# Reading a two-helix binder against a nucleotidyltransferase domain

An exposed phenylalanine near the end of a helix is the landmark of this site. Leucines and a valine surround it, while acids and arginines lie farther along the surface. The target is a polymerase beta nucleotidyltransferase domain-containing protein from the Parcubacteria group.

Target sequence: MEQSDITIIAKSVAKVLRNHEEVLFGYVFGSAATGKRRKGSDVDIAVYLAPERRSEFFDIRLKLLEQLTRTLSKEADVVVLNTASPFLRYVALREGVLAFERSPETRIDFELKALNEYFDYQPVLKQYRARLATPL

Starting binder sequence: QEEEEEERERRRKRYIELLRKAMKLLRKFYKVVMEALRRSHSDGDSEEARPELKKARKKWDKARQELFKTEEEFEKLAKQ

Backbone model:
């Protein structure tokens, strides 16, 4: 997906996300990694939801998916960052374009934690950290 | 063979040192940005209305990009 297309898509995504107060921030990221794609999706959207709504995350994800697919007129997939793996959080952060944020504090706190967790899992950093008393 | 292993170890140590520096810088900017954002909420002003908060967010985003650049360089070295 070309960079200008991602930026245009991010603006459309922002219009949807700002109407959902449970969404604290969201990224648009590509599914095009070395020719492999998520089944049936052209656009990947990662959202971070209000943690107190955790019991509703599945229903919120489906509602967002429906509205984003309709708004974008494209097949979409929605990832809930709150419960995503460290790798998926990192991929969304590294490859994504920030589409919307309601809470910059929450987004920046999330990003630091995602980076810490991801680099703690790196095998080469685990070996190096084991030789030192201090974490990375 | 022995020289190649030593060169790989030197490259790995340099990458780890650069990554440590990048993460330390990120943690430093995190504290600054979060303090600025906390003060903005206390005053009731919107973040977009204050140039200082916009600058703080830009510094965070820039520091994050430097970390990604460091990782990209490591990936290139690991493929050699």
């Amino acid at each position: 997906m070309e960079q200008s297309d991602i930026t245009i898509i991010a603006k459309s995504v922002a219009k949807v996300l700002r109407n959902h107060e449970e969404v604290l921030f969201g990224y648009v990221f590509g599914s095009a990694a070395t020719g492999k794609r998520r089944k049936g999706s052209d656009v990947d959207i990662a959202v971070y939801l209000a943690p107190e709504r955790r019991s509703e995350f599945f229903d919120i994800r489906l509602k967002l998916l429906e509205q984003l697919t309709r708004t974008l007129s494209k097949e979409a997939d929605v990832v809930v960052l709150n419960t995503a793996s460290p790798f998926l959080r990192y991929v969304a952060l590294r490859e994504g374009v920030l589409a919307f944020e309601r809470s910059p504090e929450t987004r920046i706190d999330f990003e630091l934690k995602a980076l810490n967790e991801y680099f703690d899992y790196q095998p080469v950093l685990k070996q190096y950290r084991a030789r030192l008393a201090t974490p990375l | 063979q022995e020289e190649e292993e030593e060169e790989r170890e030197r490259r790995r140590k340099r990458y780890i040192e650069l990554l440590r520096k990048a993460m330390k810088l990120l943690r430093k900017f995190y504290k600054v940005v979060m303090e600025a954002l906390r003060r903005s909420h206390s005053d009731g002003d919107s973040e977009e209305a204050r140039p200082e908060l916009k600058k703080a967010r830009k510094k965070w985003d820039k520091a994050r990009q430097e970390l990604f650049k460091t990782e990209e360089e490591f990936e290139k070295l690991a493929k050699q």

The landmark is the target's Phe119. Two binder helices lie across it. On helix 1, Leu19 packs against Phe119 and the target's Leu125, and Tyr30 hydrogen-bonds to the target's Asp109. On helix 2, Phe68 packs among the target's Tyr90, Leu93, Arg94 and Leu115, while Arg57 pairs with the target's Glu101. Every structure and every binding change here comes from a prediction model's confidence in the interface; nothing has been measured in the lab.

Each mutant is compared with the parent, the best design so far. Try guessing each outcome from the mutation alone before reading on.

## The arginine loop and the Glu101 strand

Take Lys13Asp, on binder helix 1. Following this mutation, the complex shows essentially unchanged predicted binding, so the parent stays. Lys13 has no steady contact in the parent; Asp13 forms a salt bridge with the target's Arg131. Elsewhere, binder Phe74 loses its packing on the target's Val124. Opposite charges attract, but a surface salt bridge may earn little because both partners give up water to form it.

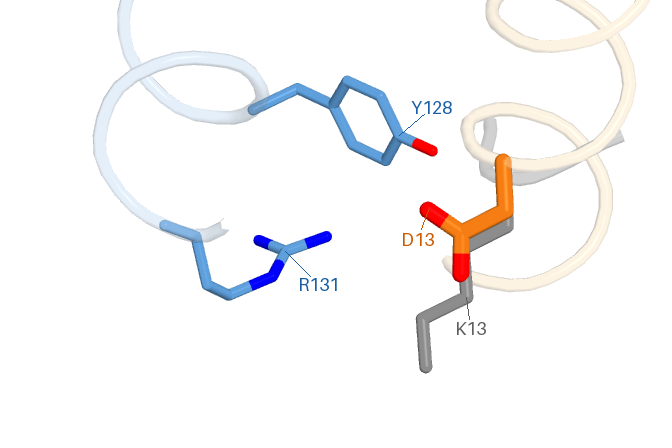
Lys13Asp near the target's Tyr128 and Arg131, with the old side chain in gray, the new one in orange and the target's residues in blue. Each close-up shows one of several predicted models, with close polar atoms joined by dashes; the text goes by what most predictions agree on, which may be fewer bonds.

The next mutation is Leu53Tyr, on helix 2. Its predicted affinity goes up, by a large margin, and this mutant becomes the new parent. Leu53 touches nothing steadily, whereas Tyr53 hydrogen-bonds to the target's Glu101 and Arg107 and packs on Pro104. Some helix 1 contacts disappear, including the salt bridge from Glu9 to the target's Arg131. Tyrosine probably suits this mixed patch because it offers both an aromatic ring and a polar hydroxyl.

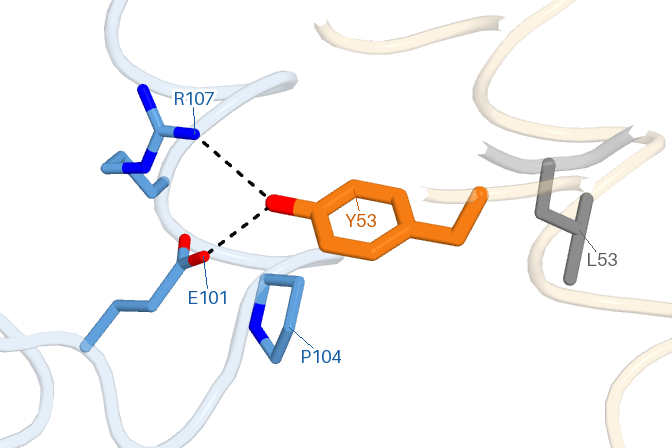
Leu53Tyr beside the target's Glu101, Pro104 and Arg107.

Leu37Val trims a side chain on helix 1. The mutant's predicted grip on the target is looser than before, and the parent is kept. Leu37 packs on the target's Pro104 and Glu105; Val37 keeps only Glu105. The likely reason is size: valine is shorter and covers less of the surface.

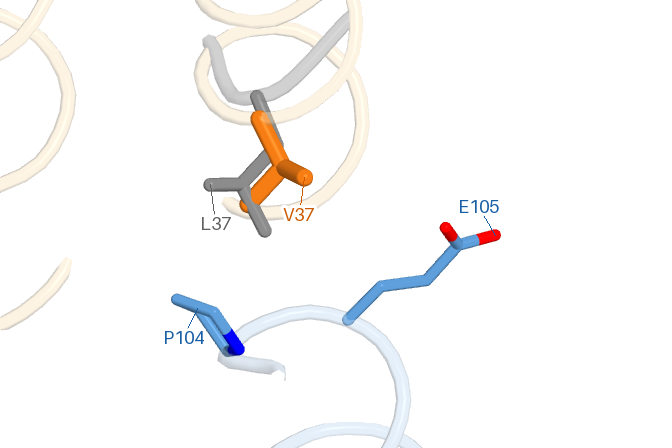
Leu37Val beside the target's Pro104 and Glu105.

## The greasy groove and its charged rim

Leu26Phe+Met34Arg+Phe68Gln changes three residues that all pack on the target. Under this combination, predicted binding is far worse, and the parent stands. In the parent, Leu26 lies on the target's Leu112 and Leu115, Met34 on Glu105 and Ile108, and Phe68 on Tyr90, Leu93 and Arg94. The mutant's pose is too uncertain for its new contacts to be read. Polar glutamine is probably a poor substitute for an aromatic ring here, but the three mutations can't be separated.

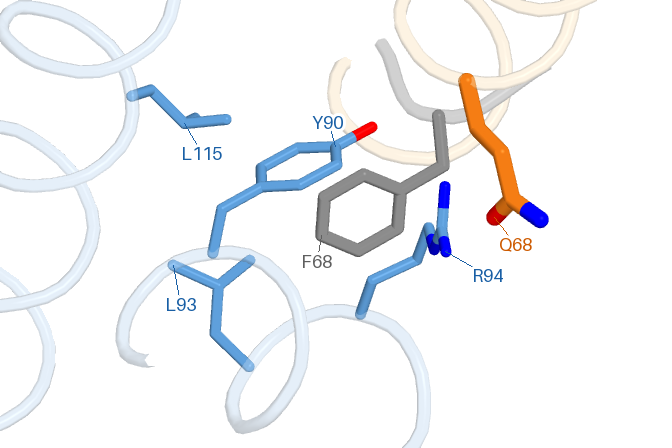
Phe68Gln, with the target's Tyr90, Leu93, Arg94 and Leu115.

Arg8Lys+Glu9Ala+Leu37Ala leaves the binder about equally good, by prediction, and the parent remains. Positions 8 and 9 have no steady contact before or after. Ala37 keeps Pro104 but loses Glu105. The pose also shifts: Ile16 now reaches the target's Tyr128, and Leu19 reaches Leu125 and Leu136. These new hydrophobic contacts may offset the smaller side chain at 37.

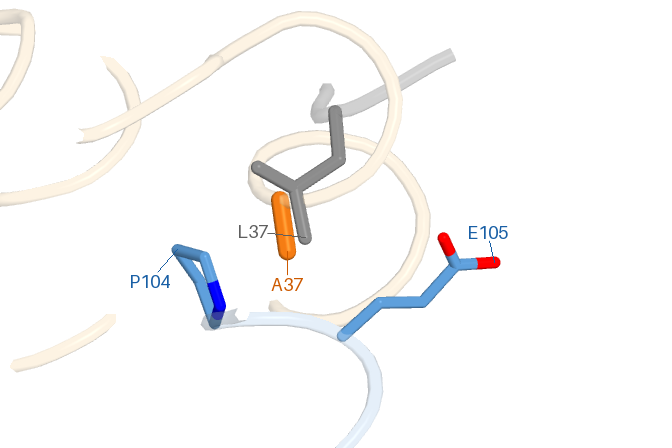
Leu37Ala beside the target's Pro104 and Glu105.

Arg57Lys swaps one positive charge for another on helix 2. Following it, the complex shows severely impaired predicted binding, so the parent is retained. Lys57 keeps the salt bridge with the target's Glu101 and no longer crowds the like-charged Arg107. However, neighboring Tyr53 loses its hydrogen bonds to both target residues, while Arg64 and Phe68 gain packing on Leu93 and Leu115. Charge is conserved, so it can't account for the drop, and the contacts don't fully explain its size.

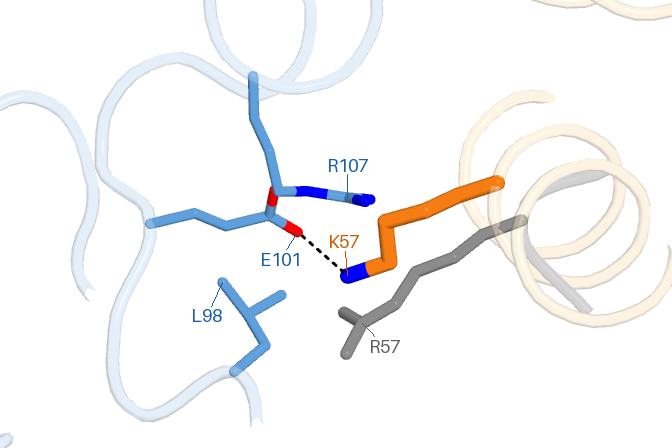
Arg57Lys near the target's Leu98, Glu101 and Arg107.

Ile16Val+Arg64Met+Leu67Ile reshapes both helices. The predicted affinity is up, and this mutant becomes the new parent. Val16 packs on the target's Leu125 and Tyr128, where Ile16 had no steady contact. Met64 gives up a salt bridge with Glu111 but still packs on it, and adds Leu115. Ile67 keeps Phe119 and loses Leu115. Arg27 also drops its hydrogen bond to the target's Asn116. Uncharged methionine may suit Leu115 better than arginine does, though the gain belongs to the trio.

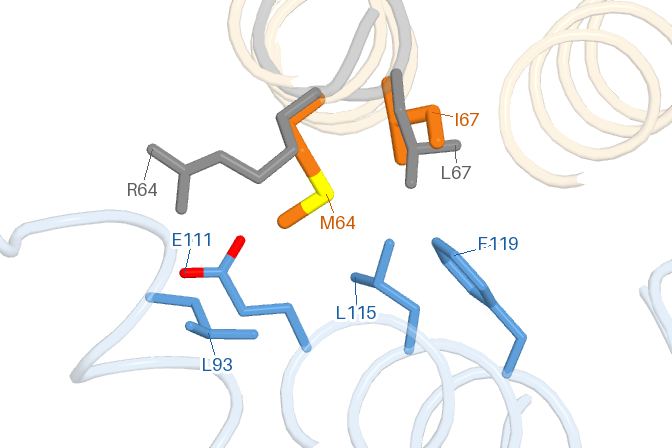
Arg64Met and Leu67Ile around the target's Leu93, Glu111, Leu115 and Phe119.

## Around Phe119 and the Tyr128 end

Arg20Met+Glu71Asp+Phe74Leu touches both helices. The mutant's predicted grip is neither clearly tighter nor looser, and the parent stays. Met20 trades the target's Leu132 for Leu125, Tyr128 and Arg129. Glu71 makes only light contacts; Asp71 hydrogen-bonds to Tyr90, pairs with Arg94 and packs on Phe119. Leu74 loses Val124, and Tyr15 leaves that valine too. Gains and losses plausibly cancel.

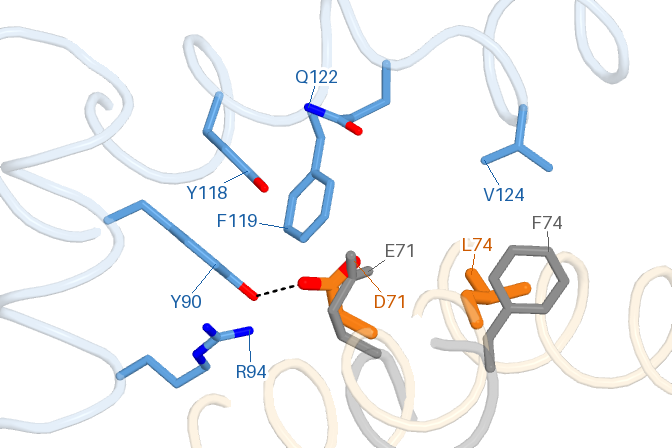
Glu71Asp and Phe74Leu among the target's Tyr90, Arg94, Tyr118, Phe119, Gln122 and Val124.

Leu19Phe puts a ring opposite the target's own Phe119. Under this mutation, predicted binding is worse, and the parent is kept. Phe19 still packs on Phe119 but loses Leu125, and binder Arg12 and Tyr15 both come away from Val124. The bulkier ring may simply fit less well.

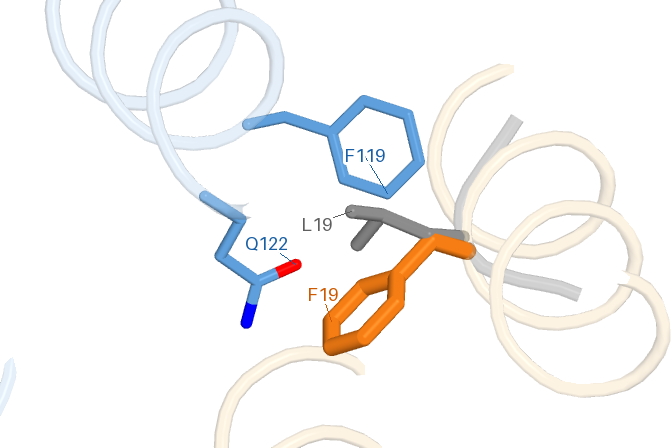
Leu19Phe near the target's Phe119 and Gln122, with the old binder laid onto the new pose.

Lys13Asp returns, now on a different parent. It leaves the binder about as strong as before, as modelled, so the parent is unchanged. This time Lys13 starts out packed on the target's Tyr128, and Asp13 exchanges that for a salt bridge with Arg131. Glu9 loses its hydrogen bond to Tyr128. One modest surface contact probably replaces another.

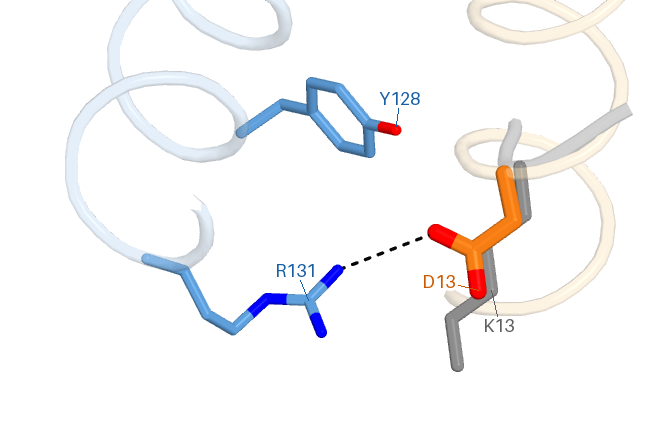
Lys13Asp in the later parent, with the target's Tyr128 and Arg131.

Ile67Val removes one carbon from helix 2. Following it, the complex shows practically unchanged predicted binding, and the parent stands. Val67 keeps Phe119 and also packs on Leu115, while Glu9 gains a salt bridge with the target's Arg131. The two side chains are similar in shape and greasiness, which probably explains the tolerance.

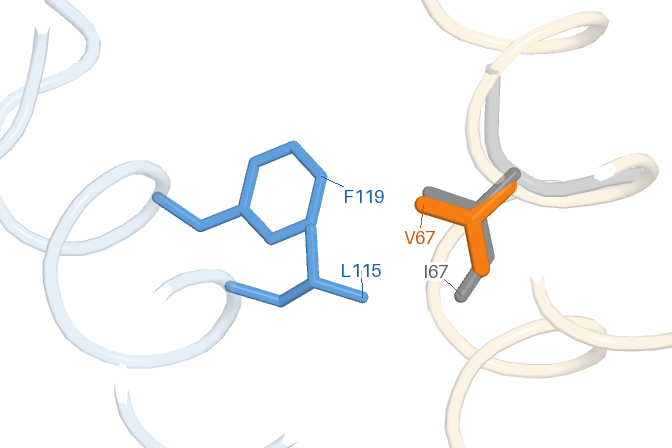
Ile67Val beside the target's Leu115 and Phe119.

## Charge, bulk and aromatic rings across the site

Arg20Met+Arg57Glu+Met64Lys rearranges charge. The predicted affinity is flat, and the parent remains. Met20 loses Leu132. Glu57 now sits near like-charged Glu101 but pairs with Arg107, the reverse of Arg57's situation. Lys64 pairs with Glu111, loses Leu115 and lies close to like-charged Arg107. With acids and bases side by side on the target, either charge can find a partner, which may soften the swap.

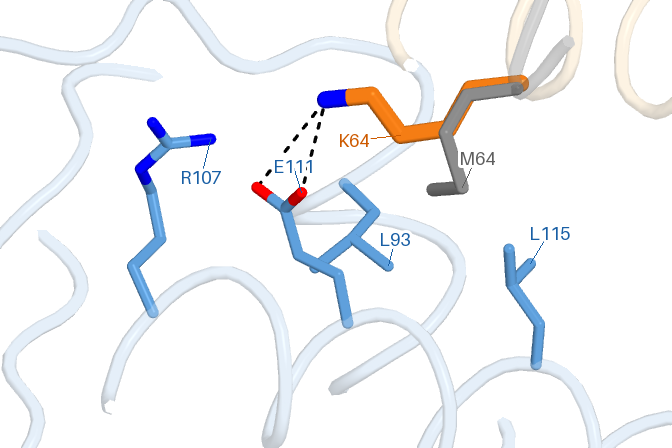
Met64Lys near the target's Leu93, Arg107, Glu111 and Leu115.

Leu37Ala+Trp60Phe+Glu71Asp shortens three side chains. The mutant's predicted grip is about the same, and the parent is retained. Ala37 only grazes the target. Phe60 keeps Ile108 and Glu111 but loses Leu112 and the hydrogen bond to Glu111. Asp71 hydrogen-bonds to Tyr90, and Arg57 gains a salt bridge with Glu111, yet Tyr53 loses its hydrogen bonds to Glu101 and Arg107. The contacts don't show clearly why these losses cost so little.

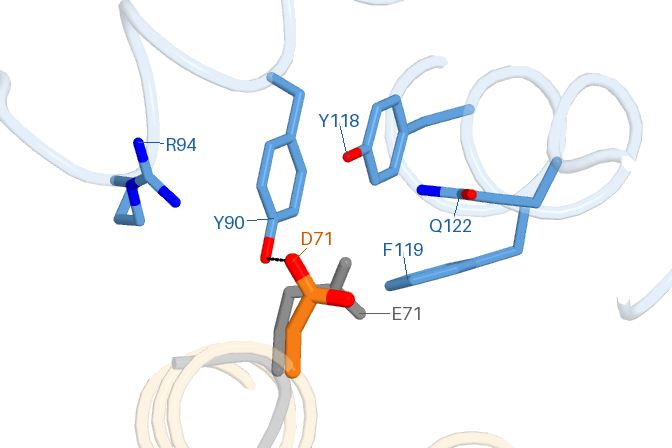
Glu71Asp among the target's Tyr90, Arg94, Tyr118, Phe119 and Gln122.

Arg12Ile+Tyr53Leu+Phe68Ile removes two aromatic rings. Under this combination, predicted binding is far worse, and the parent stays. Ile12 keeps its packing on the target's Val124 and Tyr128. Leu53 loses every steady contact, and Ile68 keeps only Arg94, dropping Tyr90 and Leu93. Losing aromatic surface is a likely cause, but the shares of 53 and 68 remain unknown.

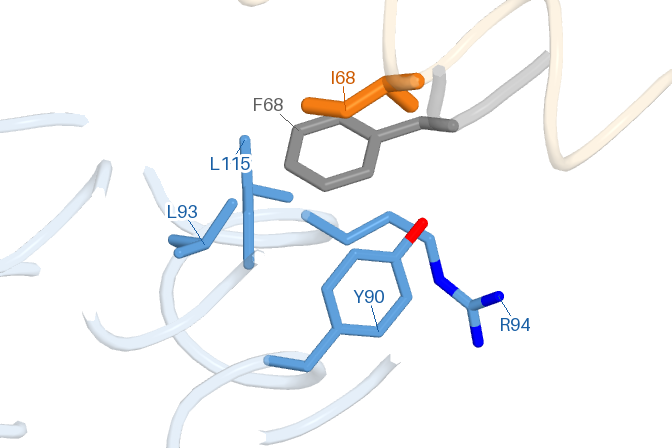
Phe68Ile among the target's Tyr90, Leu93, Arg94 and Leu115.

Trp60Phe now appears alone. It leaves the binder weaker, by prediction, so the parent is kept. Phe60 again loses Leu112 and the hydrogen bond to Glu111, and Tyr53 loses its contacts with Glu101. Phenylalanine is smaller and has no polar group to replace that hydrogen bond, a plausible reason for the decline.

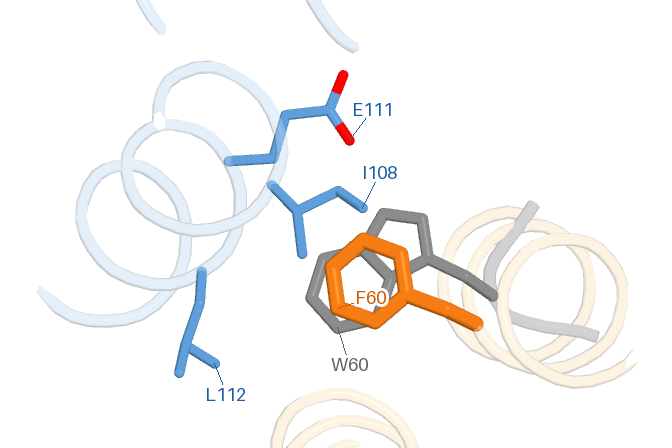
Trp60Phe beside the target's Ile108, Glu111 and Leu112.

Tyr15Phe+Val16His+Arg27Ile alters helix 1 alone. Following it, the complex shows impaired predicted binding, and the parent is unchanged. Phe15 leaves Val124 and only grazes Phe119. His16 loses Leu125 and Tyr128, and Ile27 touches nothing steadily. Polar histidine may suit the greasy Leu125 patch less than valine does, though the mutations came together.

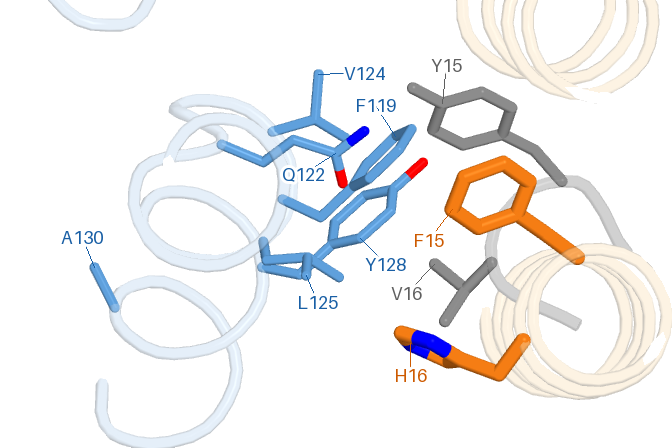
Tyr15Phe and Val16His near the target's Phe119, Gln122, Val124, Leu125, Tyr128 and Ala130.

The overall best is therefore the Ile16Val+Arg64Met+Leu67Ile mutant, which also carries Leu53Tyr. It is predicted to bind far better than the starting design.

Final binder sequence: QEEEEEERERRRKRYVELLRKAMKLLRKFYKVVMEALRRSHSDGDSEEARPEYKKARKKWDKAMQEIFKTEEEFEKLAKQ

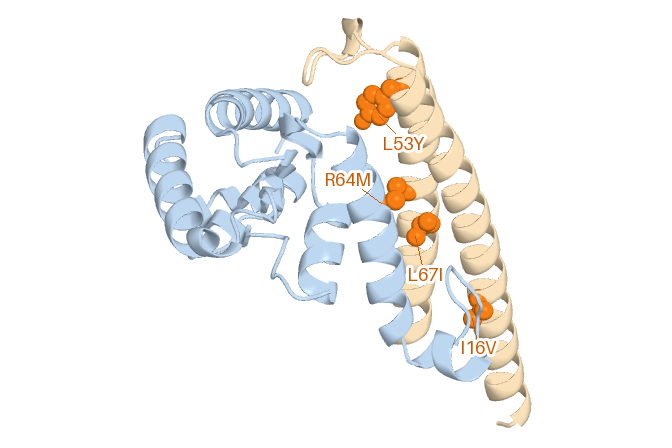
The whole final complex, with the target in pale blue, the binder in pale orange and the side chains that differ from the start as orange spheres.

## What this target wants from a binder

The predictions favor a tyrosine at binder position 53, where ring and hydroxyl meet the target's Glu101, Pro104 and Arg107. They favor tryptophan at 60, leucine at 19 and, less firmly, leucine at 37: valine there does worse alone, yet alanine is tolerated within combinations. Arginine at 57 is preferred to lysine, although glutamate passes in company with other changes.

Position 68 appears to want phenylalanine, since both combinations that replace it fall far behind. Small hydrophobic side chains suit 67, and probably 16. Methionine at 64 arrives with a gain, but lysine there is tolerated in a combination, so its own worth is unsettled. Positions 13 and 71 look forgiving.

What to avoid, on these predictions, is shaving the aromatic residues that cover the groove, forcing extra bulk against Phe119, or counting on a new surface salt bridge to improve binding by itself.